Mutations in a minibinder against a SnoaL-like domain-containing protein

The target was a SnoaL-like domain-containing protein from unclassified Candidatus Saccharibacteria.

Target sequence: MSSNGKFDIKNLKRAWESGDVSQLMANYAEGFKQTEMDASTPPSNPRLRTRQQFADVVESGLARGAKMTLSNLVPGQKQAAYGFSCLMPSGVKMVGNTILELKNGKIIKDTTVQVLDK

Starting binder sequence: MLTPKDEKKLKKLLKKRYKELNGEKSKEADKLIDKMVKELAKAKNKKERYKVYDKYERIFAKKGLYSEVIFYAHRFLSKVFK

Predicted starting complex, target first:
Amino acid sequence: MSSNGKFDIKNLKRAWESGDVSQLMANYAEGFKQTEMDASTPPSNPRLRTRQQFADVVESGLARGAKMTLSNLVPGQKQAAYGFSCLMPSGVKMVGNTILELKNGKIIKDTTVQVLDK
Amino acid sequence: MLTPKDEKKLKKLLKKRYKELNGEKSKEADKLIDKMVKELAKAKNKKERYKVYDKYERIFAKKGLYSEVIFYAHRFLSKVFK
Repeated sequence: MSSNGKFDIKNLKRAWESGDVSQLMANYAEGFKQTEMDASTPPSNPRLRTRQQFADVVESGLARGAKMTLSNLVPGQKQAAYGFSCLMPSGVKMVGNTILELKNGKIIKDTTVQVLDK
Repeated sequence: MLTPKDEKKLKKLLKKRYKELNGEKSKEADKLIDKMVKELAKAKNKKERYKVYDKYERIFAKKGLYSEVIFYAHRFLSKVFK
């Protein structure tokens, strides 16, 4: 499903949960940047990813069998947000929240805070 | 199987990436990277490599270490073995 210039967070959820990397990445602008914080990326040195680095990590995880579930969707046109859980093929589970910044119907920034769920 | 040349390249890449993520060199992470790469070098196929990735992802996660280096290892070897 294509956007008519508006961001659709339900479409993002479907893309994440289907594991279709090409469909997922279509939601992300060329200049996209991610900031991710968790126990292994402390607030003083968060994980920073370019669009390509983000795509590479996501593709790696999905190719290995990671399962994403999005919840608590907060729609918007300048910002949006969602909660998520991710079960890694290793058995490691992450839960977190993401705030998205949007421009022209595409995601330009992702700020993610997550924690391990044993 | 992983050639000695690629094994050396992978070790250097992962230690460099870990230092960049961590902000400084970590002897603990470097030792774990050495162990993981040795296990990856002995793996005979994709299935065995995936078991090694899963094992070390759990180890890094449990210790609170940057597990992203596992993703870099996976990306590197995916290009080597296509």

All structures and binding changes described here are computational predictions, not experimental observations.

The first design altered the starting binder with E57->S + G64->M + E68->R. E57 had formed a salt bridge with target R64, hydrogen-bonded to S90 and lain against M88. Binder G64 had grazed target S40, and E68 had paired with target R47 and R49. Computed binding went down, leaving the starting binder as the incumbent. No reliable pose emerged. Removing acids that faced arginines was a plausible cause, although no single mutation could be blamed.

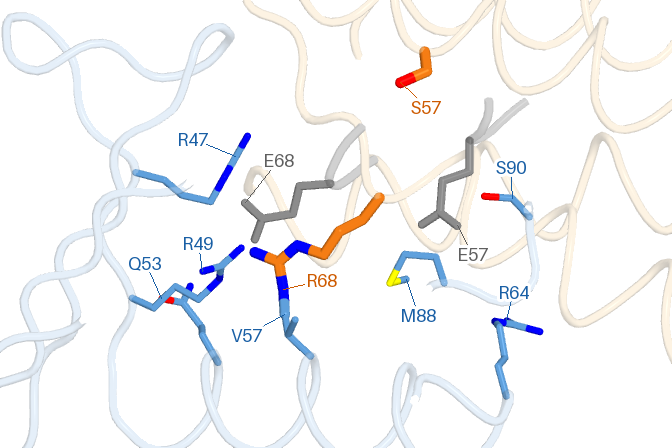
E68->R and E57->S near target R47, R49, R64 and S90, with old side chains gray, new ones orange and target residues blue. The close-ups each come from a single predicted structure, whose polar contacts are dashed; some don't hold up in repeat predictions, and the text doesn't count them.

E57->M alone replaced the glutamate that engaged target R64, M88 and S90. This design ranked lower and could not be placed with confidence. Methionine has similar reach but no charge, which suggested that the position needed the carboxylate's polar interactions.

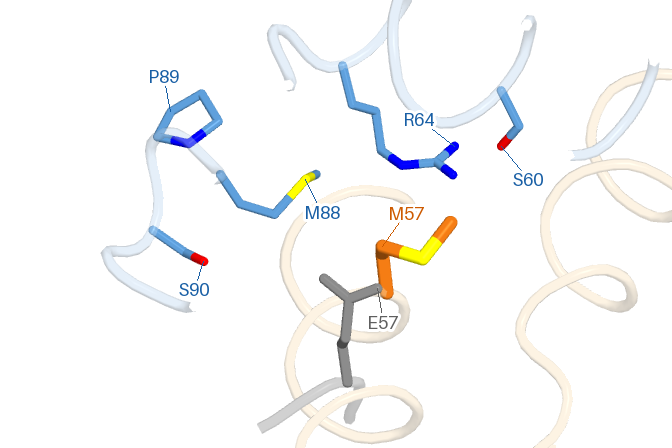
E57->M beside target R64, M88 and S90.

N22->A shortened a residue in the binder's first helix that only brushed target N45. The mutation was predicted to destabilize the complex and was dropped. The pose became uncertain, and so faint an original contact did not explain the loss.

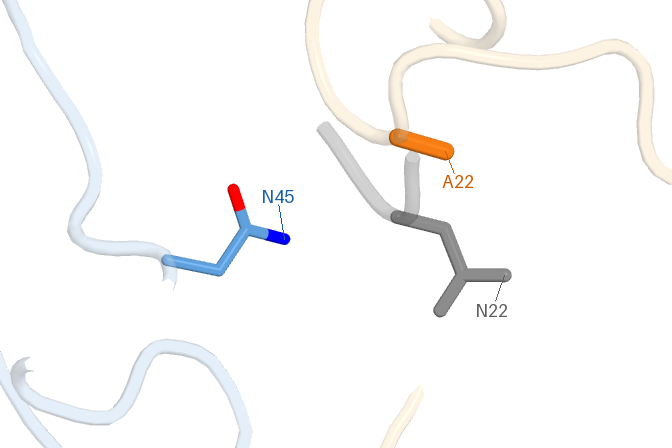
N22->A beside target N45.

D54->L exchanged an aspartate in the third helix that paired with target R64 and rested against S90. Computed binding was essentially unchanged, and the incumbent stayed. Leucine lay against target P89 and S90, while binder I70 picked up R64 and binder Y66 traded target S40 for M94. The new packing may have offset the lost salt bridge.

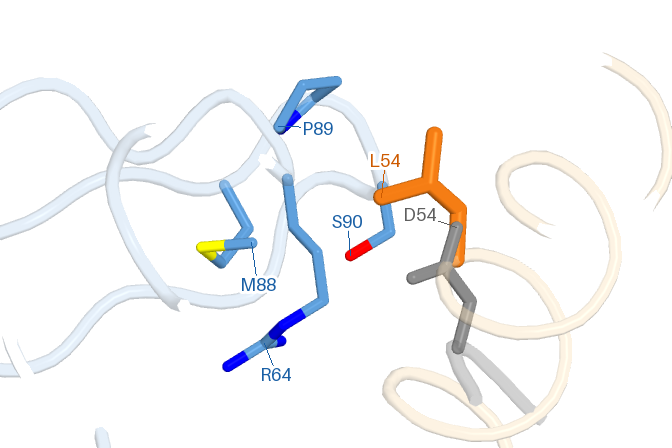
D54->L among target R64, P89 and S90.

F71->W enlarged an aromatic residue of the fourth helix that sat against target V57 and M88. Computed binding went up sharply, and this design became the incumbent. Tryptophan kept those neighbors and extended to target S60, G61, R64 and A66, probably filling a shallow, largely nonpolar site that phenylalanine had only partly covered. Elsewhere, binder R75 gained a hydrogen bond to target S60, while E68 lost its salt bridge to target R47.

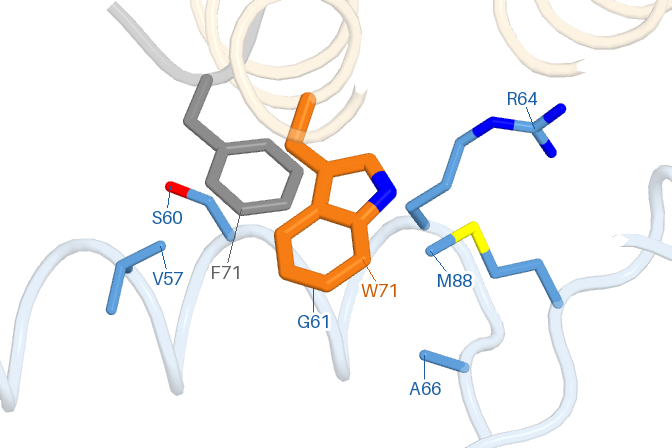
F71->W among target V57, S60, G61, R64, A66 and M88.

The next design added L65->F + Y66->L + Y72->F. In the incumbent, loop residue L65 skimmed target S40, Y66 lay against target R47 and hydrogen-bonded to R49, and Y72 lightly met target V57 and S60. The combination ranked far lower and was discarded. Without a dependable pose, the effects of reshaping the loop and removing the hydroxyl at 72 could not be separated.

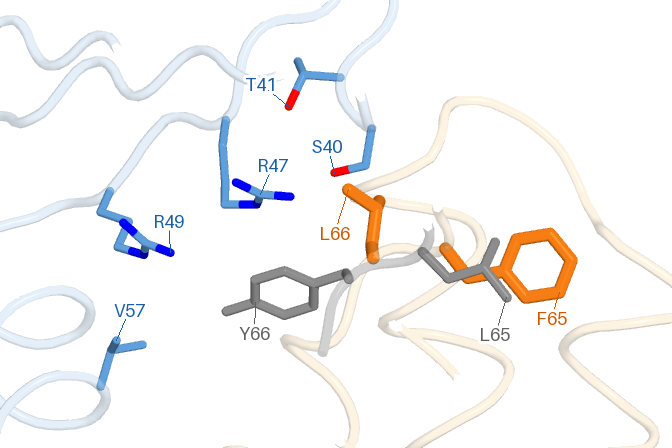
Y66->L and L65->F near target S40, R47 and R49.

N22->S changed an asparagine that now made only glancing contact with target S40, T41, N45 and R47. It was predicted to destabilize the complex severely, and no trustworthy pose was found. The weak contacts again offered little explanation, but alanine and serine together suggested that this position tolerated shortening poorly.

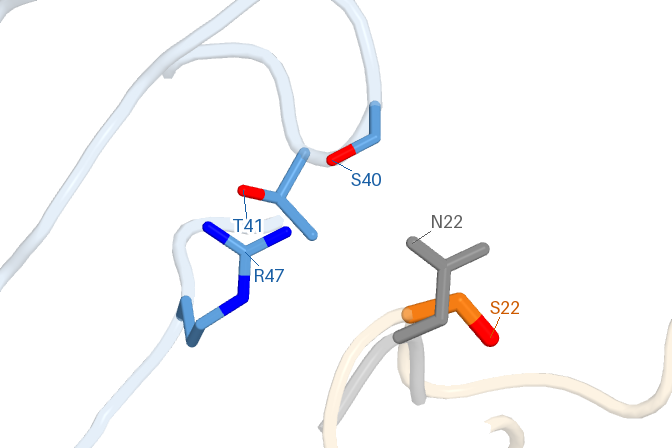
N22->S, laid onto the earlier design's pose, near target S40, T41 and R47.

Y66->P removed the loop tyrosine that lay along target R47 and hydrogen-bonded to R49. The design ranked level with the incumbent and was not adopted. Proline made only marginal contact with target S40 and R47, while binder E68 gained contact with target V57 and W71 lost target A66. The tyrosine's interactions therefore appeared dispensable in this background, perhaps because proline suited the loop.

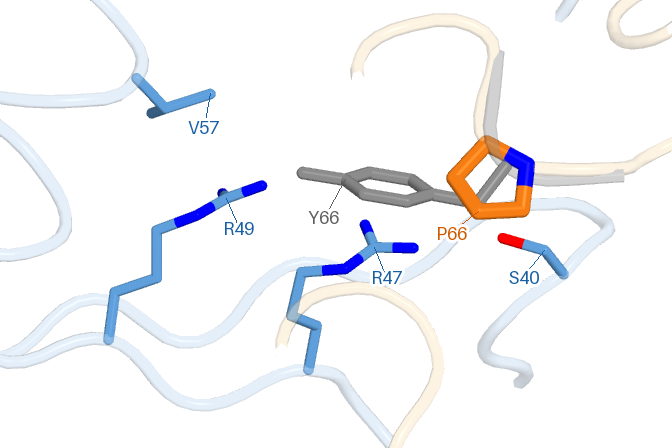
Y66->P near target S40, R47 and R49.

Y53->F + E57->K + L65->Q followed. Y53 had leaned on target R64, E57 had engaged target R64, M88 and S90, and L65 had just reached target S40. Computed binding went down steeply, and the binder had no well-defined placement. Lysine facing an arginine was the likeliest cause, given the earlier result with methionine, but the other mutations may have contributed.

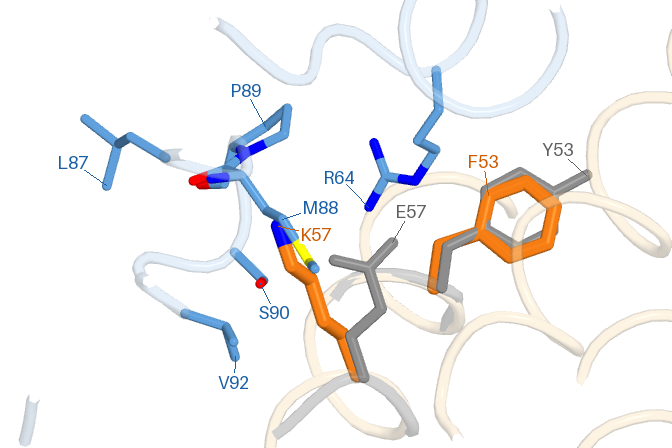
E57->K and Y53->F, laid onto the earlier design's pose, near target R64, M88 and S90.

Another design combined R58->Y + L65->A + R75->K. R58 had hydrogen-bonded to the backbone of target S90, and L65 had grazed target S40. R75 had formed salt bridges with target D56 and E59 and a hydrogen bond with S60. This set ranked far below the incumbent and gave no reliable pose. Lysine keeps the charge but cannot bridge partners as broadly as arginine, so either arginine replacement could have mattered, as could the loop mutation.

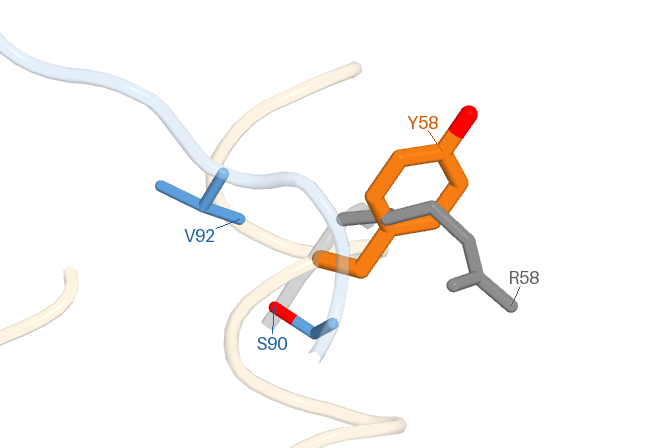
R58->Y beside target S90 and V92.

E57->V put a short, branched side chain in place of the glutamate linking target R64 and S90. A large destabilization of the complex was predicted, and the pose was unresolved. Valine can form neither a salt bridge nor a side-chain hydrogen bond, and it also suits helices poorly.

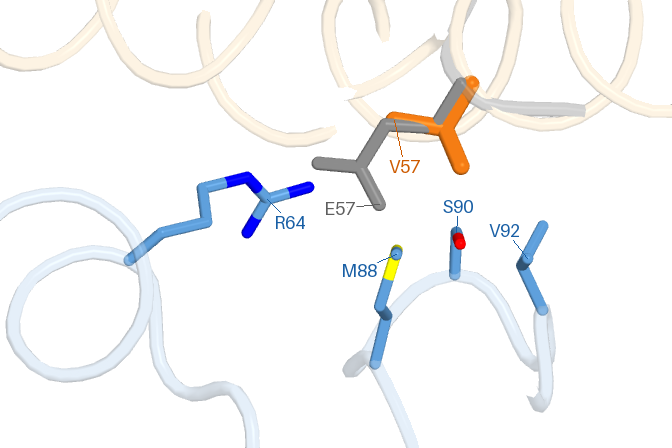
E57->V, laid onto the earlier design's pose, near target R64, M88 and S90.

E57->R reversed the charge at the same site, opposite target R64 and next to M88 and S90. Computed binding went down by a wide margin, again without a credible pose, so E57 stayed. Repulsion from target R64 was plausible, but the losses with neutral replacements pointed to the missing carboxylate as the common cause.

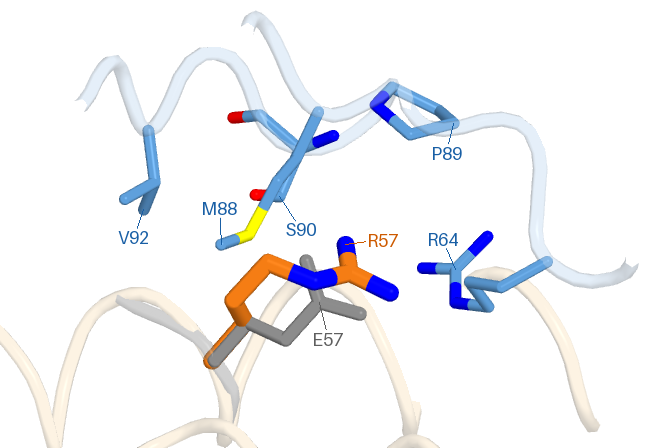
E57->R, laid onto the earlier design's pose, near target R64, M88 and S90.

The following design carried L21->E + N22->Q + Y50->D. L21 had made a backbone hydrogen bond to target R47, N22 had loosely bordered target S40, T41, N45 and R47, and Y50 had scarcely reached target R64. It ranked higher and became the incumbent, with all three mutations retained alongside W71. E21 lay against target R47 and formed a salt bridge with R49. Q22 hydrogen-bonded to target R47 and the backbone of S40, while D50 remained peripheral. Binder R17 also gained a salt bridge to target D56. An acid and a longer amide seemed well matched to this arginine-rich patch, although their individual contributions were not isolated.

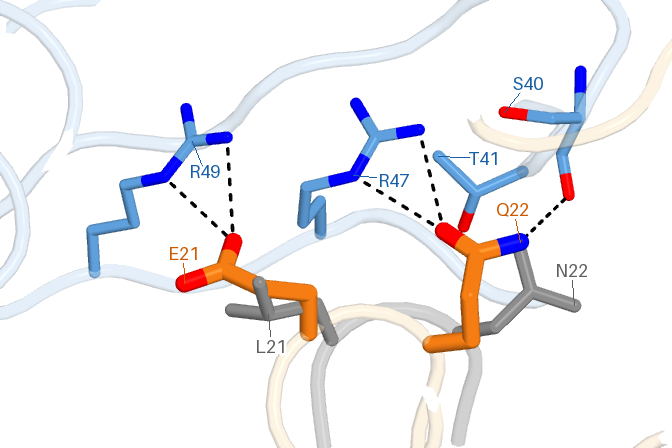
N22->Q and L21->E beside target S40, T41, R47 and R49.

Y72->F removed the hydroxyl from a ring that now rested on target V57 and S60. The mutation was predicted to stabilize the complex and was carried into a new incumbent. Phenylalanine had the same neighbors, so the contacts did not explain the gain, though it may have avoided the cost of partly burying an unpaired hydroxyl. The result also suggested that the loop mutations had driven the loss with L65->F + Y66->L + Y72->F.

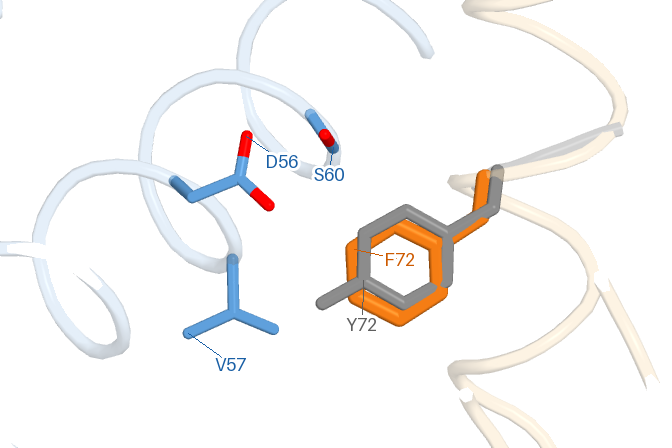
Y72->F beside target D56, V57 and S60.

In E21->L + E24->L + L65->I, the first mutation removed the glutamate that lay against target R47 and paired with R49. E24 had no persistent partner, and L65 only brushed target S40. Computed binding went down greatly, and the design was set aside. L21 made only faint contact with target T41, R47 and R49, while L24 and I65 added nothing new. Binder Q22 lost its hydrogen bond to target S40, and E68 took over the pairing with R49. Disruption around positions 21 and 22 was the most apparent cause, though not an isolated one.

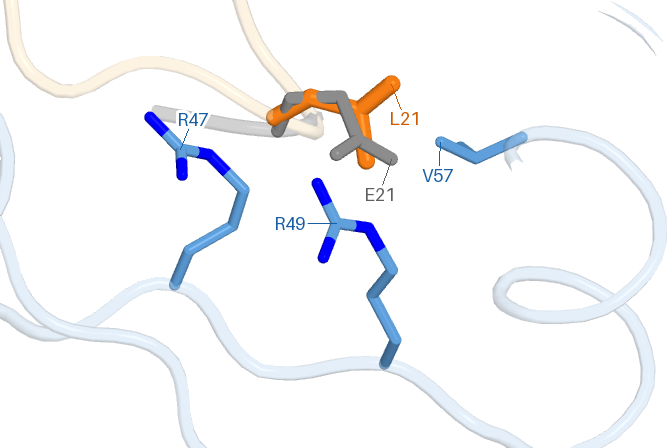
E21->L near target R47 and R49.

Q22->Y replaced a glutamine that hydrogen-bonded to target S40, N45 and R47, partly through backbone atoms. This design ranked lower and was not kept. Tyrosine merely rested against target S40, and the hydrogen bonds were lost despite a new salt bridge between binder E21 and target R47. The site appeared to favor a flexible amide over a bulky ring.

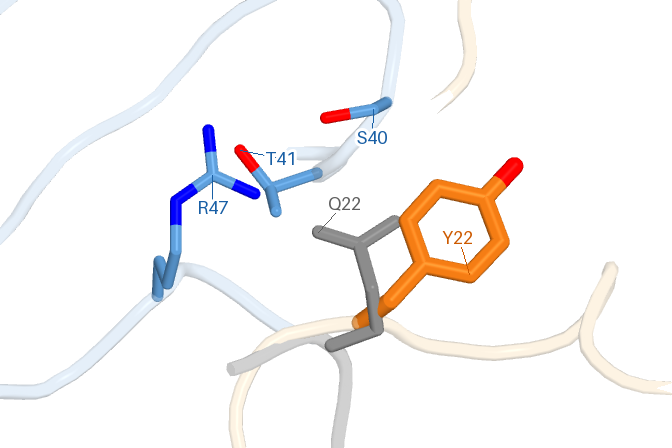
Q22->Y near target S40, T41 and R47.

E24->D + Y66->F + F72->Y changed a residue with no steady target contact, the tyrosine engaging target R47 and R49, and the ring on target V57 and S60. The combination was predicted to destabilize the complex, so the incumbent stood. D24 still had no partner, F66 kept target R47 but lost the hydrogen bond to R49, and Y72 kept the same neighbors. Binder E57 also lost its salt bridge to target R64. Undoing the favorable Y72->F probably contributed, whereas the tolerance of proline at 66 argued against blaming the lost hydrogen bond alone.

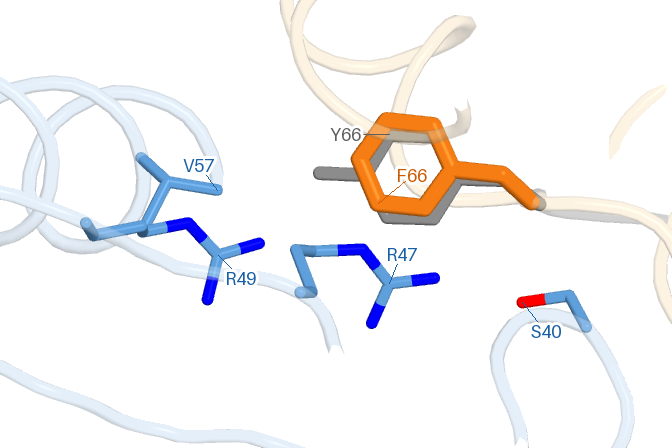
Y66->F near target R47 and R49.

The best design overall carried L21->E + N22->Q + Y50->D + F71->W + Y72->F. It ranked far higher than the starting binder and had a confidently predicted interface.

Final binder sequence: MLTPKDEKKLKKLLKKRYKEEQGEKSKEADKLIDKMVKELAKAKNKKERDKVYDKYERIFAKKGLYSEVIWFAHRFLSKVFK

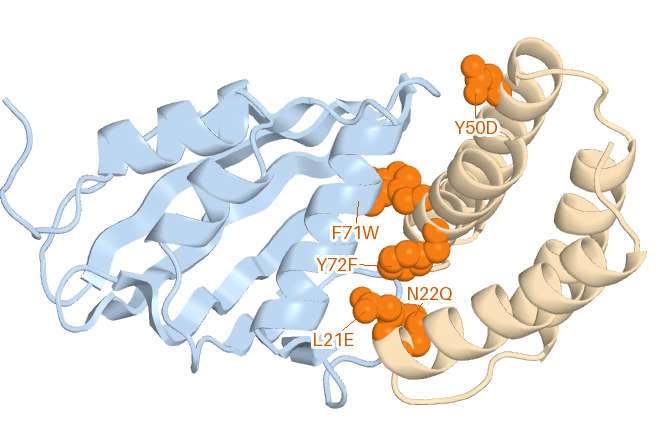
The final complex, with the target pale blue, the binder pale orange and side chains differing from the start as orange spheres.

Overall, the predictions favored a large aromatic residue at binder position 71, with tryptophan covering target V57, G61, A66 and M88, and phenylalanine over tyrosine at 72. They favored glutamate at 57, facing target R64 and S90, where every design with a neutral or basic replacement ranked lower. Near target S40, R47 and R49, they favored glutamate at 21 with glutamine at 22, and disfavored alanine, serine or tyrosine at 22. Binder R58 and R75, which reached target S90 and the acidic D56 and E59 respectively, appeared worth keeping, although they were changed only in combination. Positions 54 and 66 were more permissive, accepting leucine and proline without a predicted gain. Every design that altered L65 ranked far lower, but each carried other mutations, so the case for leaving it alone remained tentative.